Engineer: The target is a rhodanese-like domain-containing protein from Haloferula.

Target sequence: MNSLARLVCFGILPMAISACTQSPAPEVIQTTPPAEAPAASPPTEKPDRPEAEIETAPIKEIDITQLFTLKTDGKTLIYDVRLPLYYQLGHIDGAILFYPKPFDEAFDKEEAQMKNALSEGKEIVLYCGGADCHDSHIVAKMIAERGIPVSVYSGGWAEWKTVGIE

Starting minibinder: PKRIRRKLMKLIRRLGEAQQVLRELQAMNAAGGSDAIRAAIRFVQRVIRILHNLIPAARVIYARKVREAEAVGNLDSDD

Analyst: All structures and effects on binding here are a model's predictions, presumably reasonable but not measured.

Engineer: Take K10G/I61S. Binder K10, in helix 1, forms a salt bridge with target E166, and I61, in helix 2, rests against target F68, T69 and T72. Does this mutant reduce affinity?

Analyst: Yes, predicted affinity decreases, so the starting design remains the parent sequence. G10 has no lasting contact, S61 only grazes target T72 and D73, and binder K65 loses its salt bridge to D73. Lost charge pairing and a smaller hydrophobic surface could both contribute.

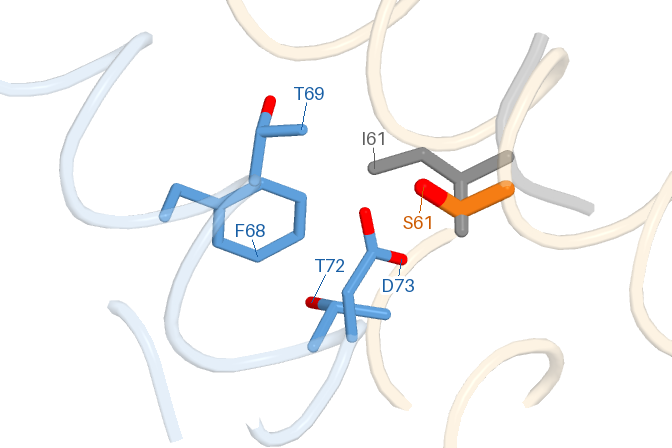
I61S beside target F68, T69, T72 and D73, with the old side chain gray, the new one orange and target residues blue. Each close-up shows one of several predicted models, with close polar atoms joined by dashes; only those that persist from model to model count as bonds in the text.

Engineer: Characterise the effect of L11F/Q20L/R46K/L54Q. In the parent sequence, L11 meets target F68, Q20 lies against target R6, R46 pairs with target E159, and L54 sits on target T65, F68 and I165.

Analyst: Very unfavourable: predicted binding suffers badly, and the mutant is dropped. It has no reliable placement on the target, so its contacts are unknown. L54Q is a plausible cause, putting a polar amide on a largely hydrophobic patch, but it isn't tested alone.

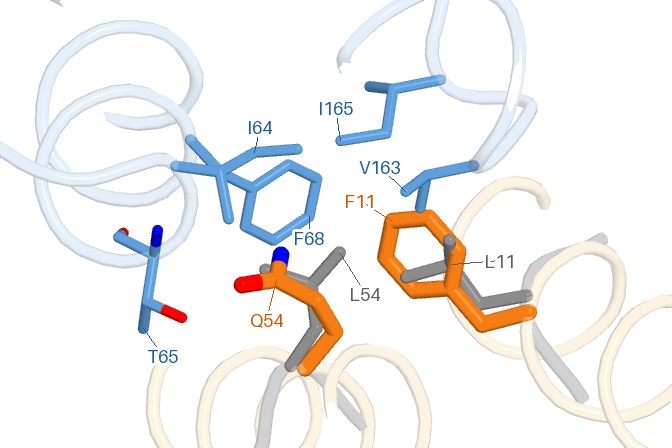
L54Q and L11F, overlaid on the parent's pose, with target I64, T65, F68, V163 and I165.

Engineer: Binder R14 lies on target F10 and hydrogen-bonds to the backbone of F10 and T162, while binder V44 just brushes F10 and I12. Say whether R14N/V44T raises binding.

Analyst: It doesn't; predicted binding is about flat, and the parent sequence stays. N14 bonds to the backbone of target V163, and T44 skims I12. Binder Q20 and E24 lose their hold on target R6, salt bridge included. The new backbone bond may offset some of these losses.

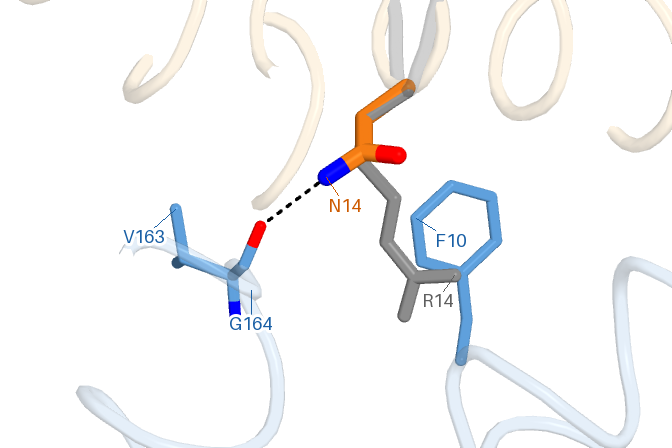
R14N with target F10, V163 and G164, the old binder overlaid on the new pose.

Engineer: Is E17V/Q20M/A57P/A58R harmful or helpful? Binder E17 grazes target F10, Q20 leans on target R6, A57 is at the edge of target T65 and T69, and A58 sits against target F68.

Analyst: Very harmful in the prediction, with no dependable complex, so none of it is kept. Proline tends to disrupt a helix, and arginine at 58 brings bulk and charge where a methyl group meets an aromatic ring. Either might be responsible.

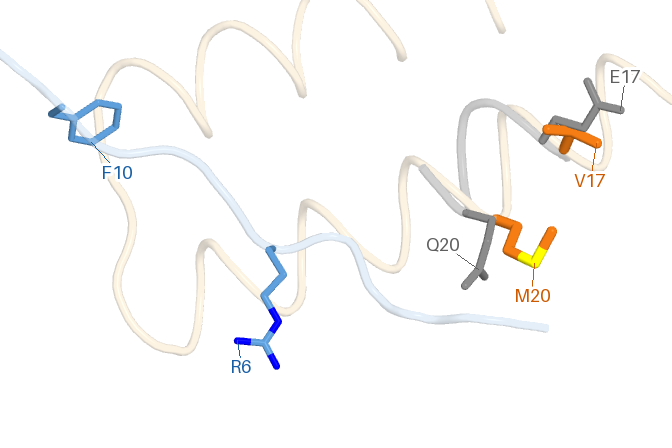
Q20M and E17V with target R6 and F10.

Engineer: Estimate whether Q20N alone improves, impairs or maintains binding. The binder's glutamine lies along target R6.

Analyst: It likely maintains binding, and the parent sequence is unchanged. Asparagine, one methylene shorter, hardly reaches R6, which suggests that this contact contributes little.

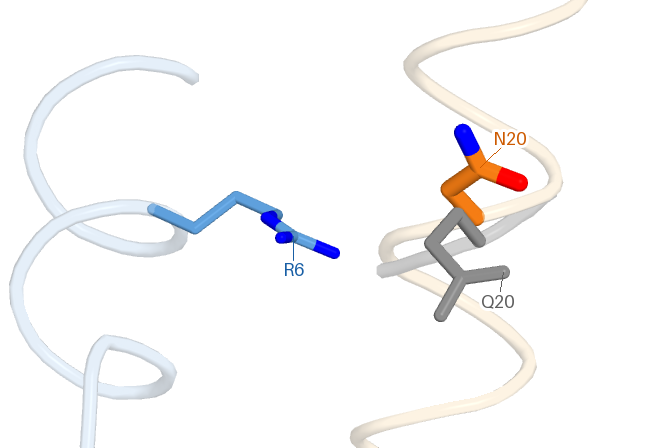
Q20N beside target R6.

Engineer: What happens when the binder carries R46K/V47S? Both are in helix 2, where R46 has its salt bridge to target E159 and V47 lightly touches target F10 and T162.

Analyst: Predicted binding deteriorates, so neither is carried forward. K46 keeps the charge but has no stable partner, and S47 only brushes T162. Binder R14 loses its bond to the F10 backbone, though E24 gains one to target S3. The loss may come from lysine's shorter reach, serine's polarity near an aromatic ring, or both.

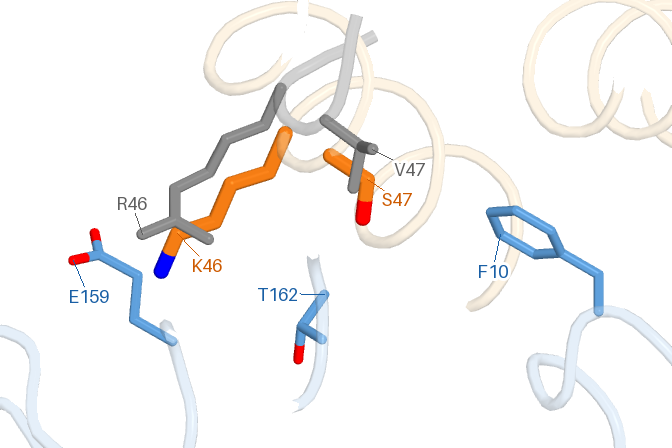
V47S and R46K with target F10, E159 and T162.

Engineer: Binder I50 nestles against target I64, E159 and V163, and binder K65 pairs with target D73. Does I50Y/K65Q reduce affinity?

Analyst: Yes, predicted affinity falls sharply, and the mutant is discarded. The model finds no convincing way to dock it. Tyrosine may be too large for the space at 50, while glutamine at 65 gives up the charge that suits D73.

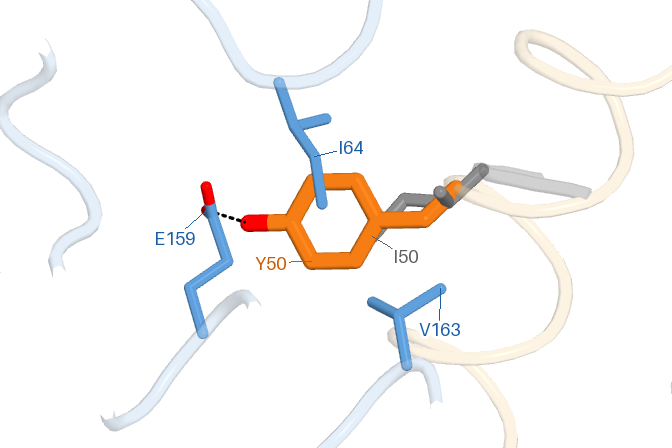
I50Y among target I64, E159 and V163.

Engineer: Characterise E24I/A57K. Binder E24 touches target S3 and forms a salt bridge with target R6; A57 has only glancing contact with target T65 and T69.

Analyst: Strongly unfavourable: the predicted complex becomes unreliable, and the parent sequence stands. Isoleucine cannot pair with R6, but R14N/V44T loses that bridge at little predicted cost, so this seems an incomplete explanation. A long, charged lysine at 57 might also crowd the interface.

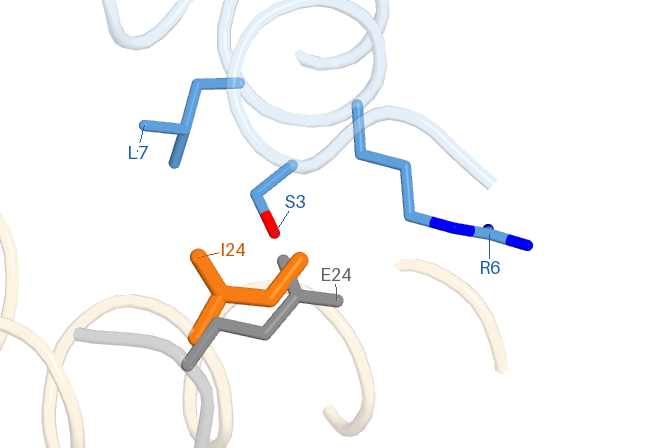
E24I with target S3, R6 and L7.

Engineer: Say whether E24V/L54D raises binding. It replaces the same partner of target R6, along with the leucine on target T65, F68 and I165.

Analyst: It doesn't; it lowers predicted binding greatly and is set aside. No trustworthy arrangement emerges. Burying aspartate against hydrophobic side chains would be costly, which fits the mutant containing L54Q, though E24V may share the blame.

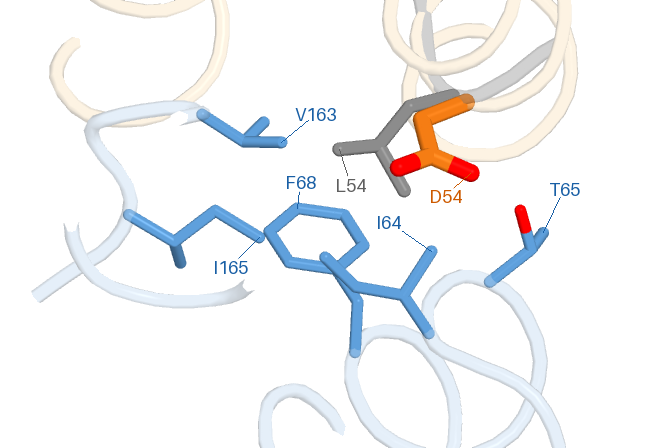
L54D, overlaid on the parent's pose, with target I64, T65, F68, V163 and I165.

Engineer: Is I50L/L51V harmful or helpful? Binder I50 contacts target I64, E159 and V163, and its neighbour L51 also meets V163.

Analyst: Neither; it is predicted to be roughly neutral, and is not adopted. Both new residues still meet V163, and L50 keeps E159 but leaves I64. Binder L54 shifts from target I165 to I64, while binder L11 picks up I165 and V47 settles on target T162. The patch seems to accommodate aliphatic side chains of similar size by redistributing contacts.

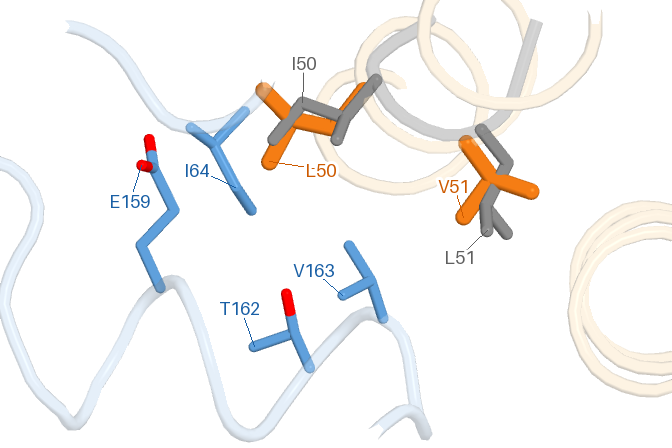
I50L and L51V with target I64, E159, T162 and V163.

Engineer: Binder F43, in helix 2, rests on target I12 and T162. Estimate whether F43H improves, impairs or maintains binding.

Analyst: It likely improves binding, and this mutant becomes the parent sequence. H43 hydrogen-bonds to the backbone of target F10, and binder R14 moves its bond from F10 to the backbone of target C9. Binder E24 gains a bond to target S3 while lying less closely on R6. The substitution is alone, so it earns the credit, probably because histidine keeps a flat ring while offering a polar group to an accessible backbone.

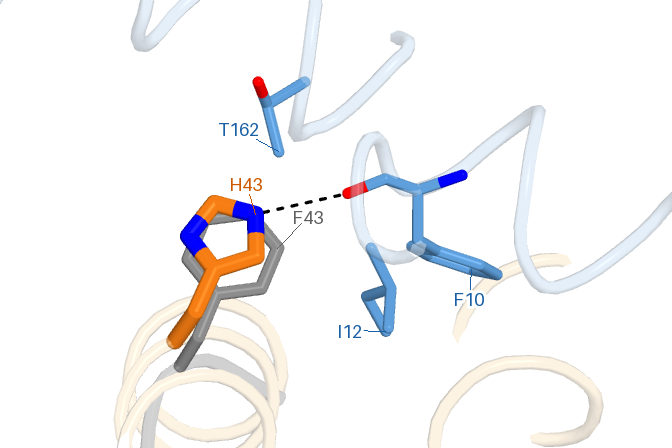
F43H with target F10, I12 and T162.

Engineer: What happens with L11D/Q20M/V21A/A36M on that parent? Binder L11 meets target F68, Q20 now only grazes target R6, V21 covers target R6 and F10, and A36 has no regular contact.

Analyst: Binding probably deteriorates severely, so the F43H parent stays. The model cannot place this mutant with any certainty. Aspartate at 11 would put a charge beside F68, and alanine at 21 would cover less of F10; both are reasonable suspects.

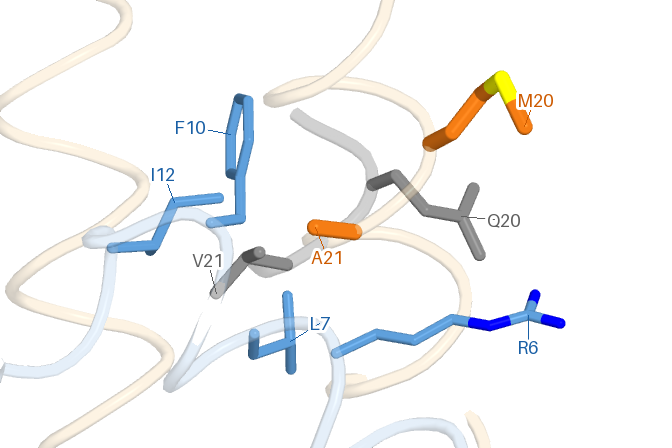
V21A and Q20M with target R6, L7, F10 and I12.

Engineer: Does R14A/A18K/A57S/R64N reduce affinity? Binder R14 now bonds to the backbone of target C9, T162 and V163 and lies against F10 and V163. A18 also sits on F10, A57 skims target T65 and T69, and R64 pairs with target D73.

Analyst: Yes, predicted affinity drops steeply, with no credible docking, and the mutant is rejected. Unlike asparagine, alanine at 14 has no side-chain hydrogen bond to offer. Lysine at 18 may also crowd F10, and N64 cannot form a salt bridge, so the causes are entangled.

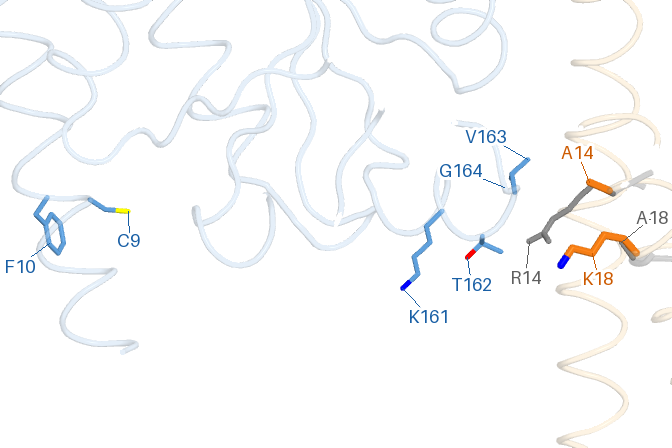
R14A and A18K with target C9, F10, K161, T162, V163 and G164.

Engineer: Characterise R46I/L51K/I61A/R64E. In this parent, R46 has no persistent contact, L51 touches target V163, I61 rests on target T69 and T72, and R64 pairs with target D73.

Analyst: Very unfavourable: predicted binding suffers heavily, and the parent sequence is retained. With no reliable complex, I can only infer that K51 puts a charge against valine, A61 removes hydrophobic cover, and E64 repels D73.

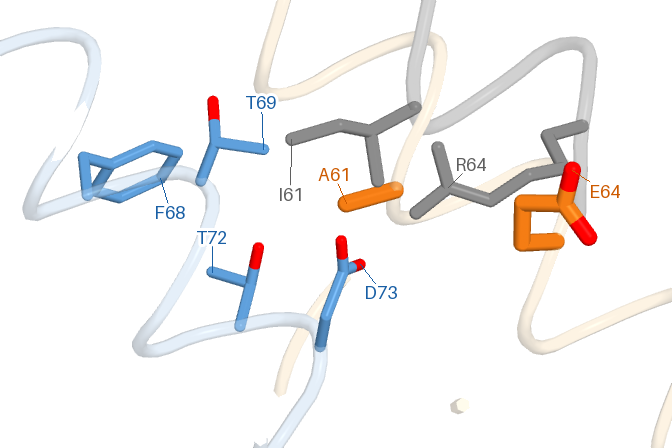
I61A and R64E with target F68, T69, T72 and D73.

Engineer: Binder K7, in helix 1, sits near the like charge of target K71, and K65 now only brushes target T72 and D73. Say whether K7Q/K65R raises binding.

Analyst: It does in the prediction, and both substitutions join the parent sequence. Q7 lies against target F68 and I165 and hydrogen-bonds to the backbone of G164 and E166. R65 forms a salt bridge with D73 and bonds to the T72 backbone, while binder R14 loses its bond to target V163. Relieved repulsion and arginine's broader hydrogen bonding could each help, but their shares are unknown.

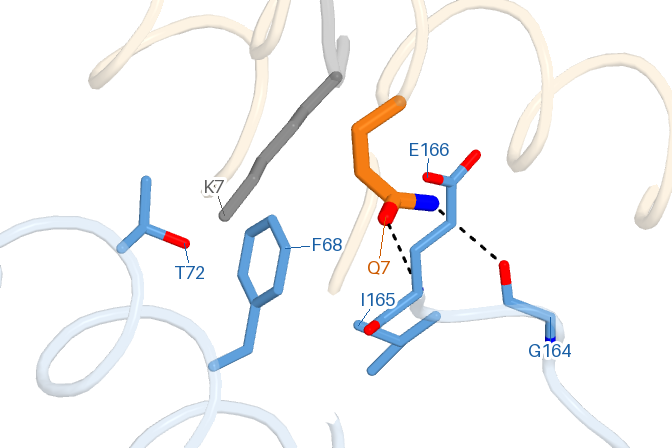
K7Q with target F68, T72, G164, I165 and E166.

Engineer: Is L11F/V44T/V47I/V72T harmful or helpful? Binder L11 now just grazes target V163, G164 and I165, V44 touches target I12, V47 meets target F10, and V72 has no consistent contact.

Analyst: Helpful, by the prediction, and this becomes the parent sequence. F11 lies on target F68 and I165, and I47 spans F10, T162 and V163. T44 only skims I12, and the binder's T72 still has no steady partner. Binder L54 gains V163 as I50 loses it, R14 loses its bond to T162, and E24 no longer rests on S3. The larger side chains at 11 and 47 plausibly fill space better, though neither is isolated. L11F also appears in the mutant with L54Q, so its companions or the different parent probably explain that earlier drop.

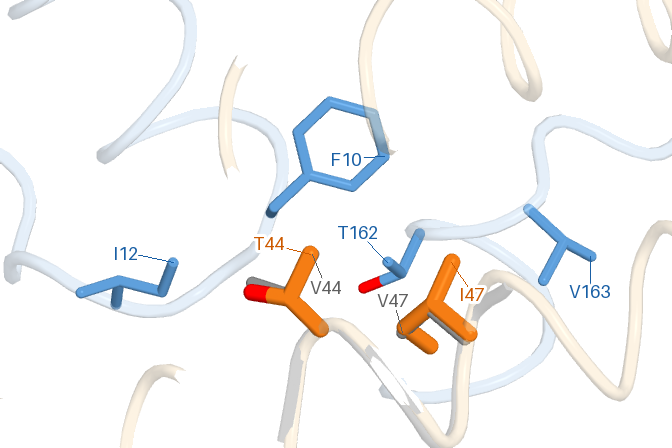
V47I and V44T with target F10, I12, T162 and V163.

Engineer: Which design is best overall?

Analyst: That one, carrying K7Q/L11F/F43H/V44T/V47I/K65R/V72T. It is predicted to bind far better than the start, with a confidently modelled interface.

Final sequence: PKRIRRQLMKFIRRLGEAQQVLRELQAMNAAGGSDAIRAAIRHTQRIIRILHNLIPAARVIYARRVREAEATGNLDSDD

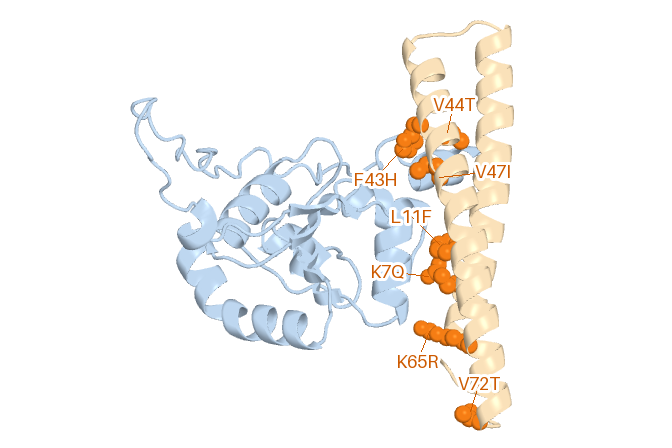
The final complex, with the target pale blue, the binder pale orange and side chains that differ from the start as orange spheres.

Engineer: What does this target want from a binder?

Analyst: The predictions favour hydrophobic cover around target F10, F68 and V163. Binder F11, L54 and a small A58 meet F68; A18, V21 and I47 meet F10; and I47 and L54 reach V163. Medium aliphatic side chains suit positions 50 and 51, and I61 covers target T72.

They also favour polar side chains that reach the target's backbone: H43, the only gain traced to a single substitution, along with Q7 and R65. Charges are complementary around the edges, with binder K10 at target E166, R46 at E159, R64 and R65 at D73, and E24 at R6. Asparagine seems tolerated at 14 and 20.

The predictions argue against polar or charged residues at 11, 47, 51 and 54, bulk at 18, 50 and 58, smaller side chains at 21 and 61, proline within helix 2, and like charges facing target K71 or D73. These warnings come from combined substitutions, so each remains an inference.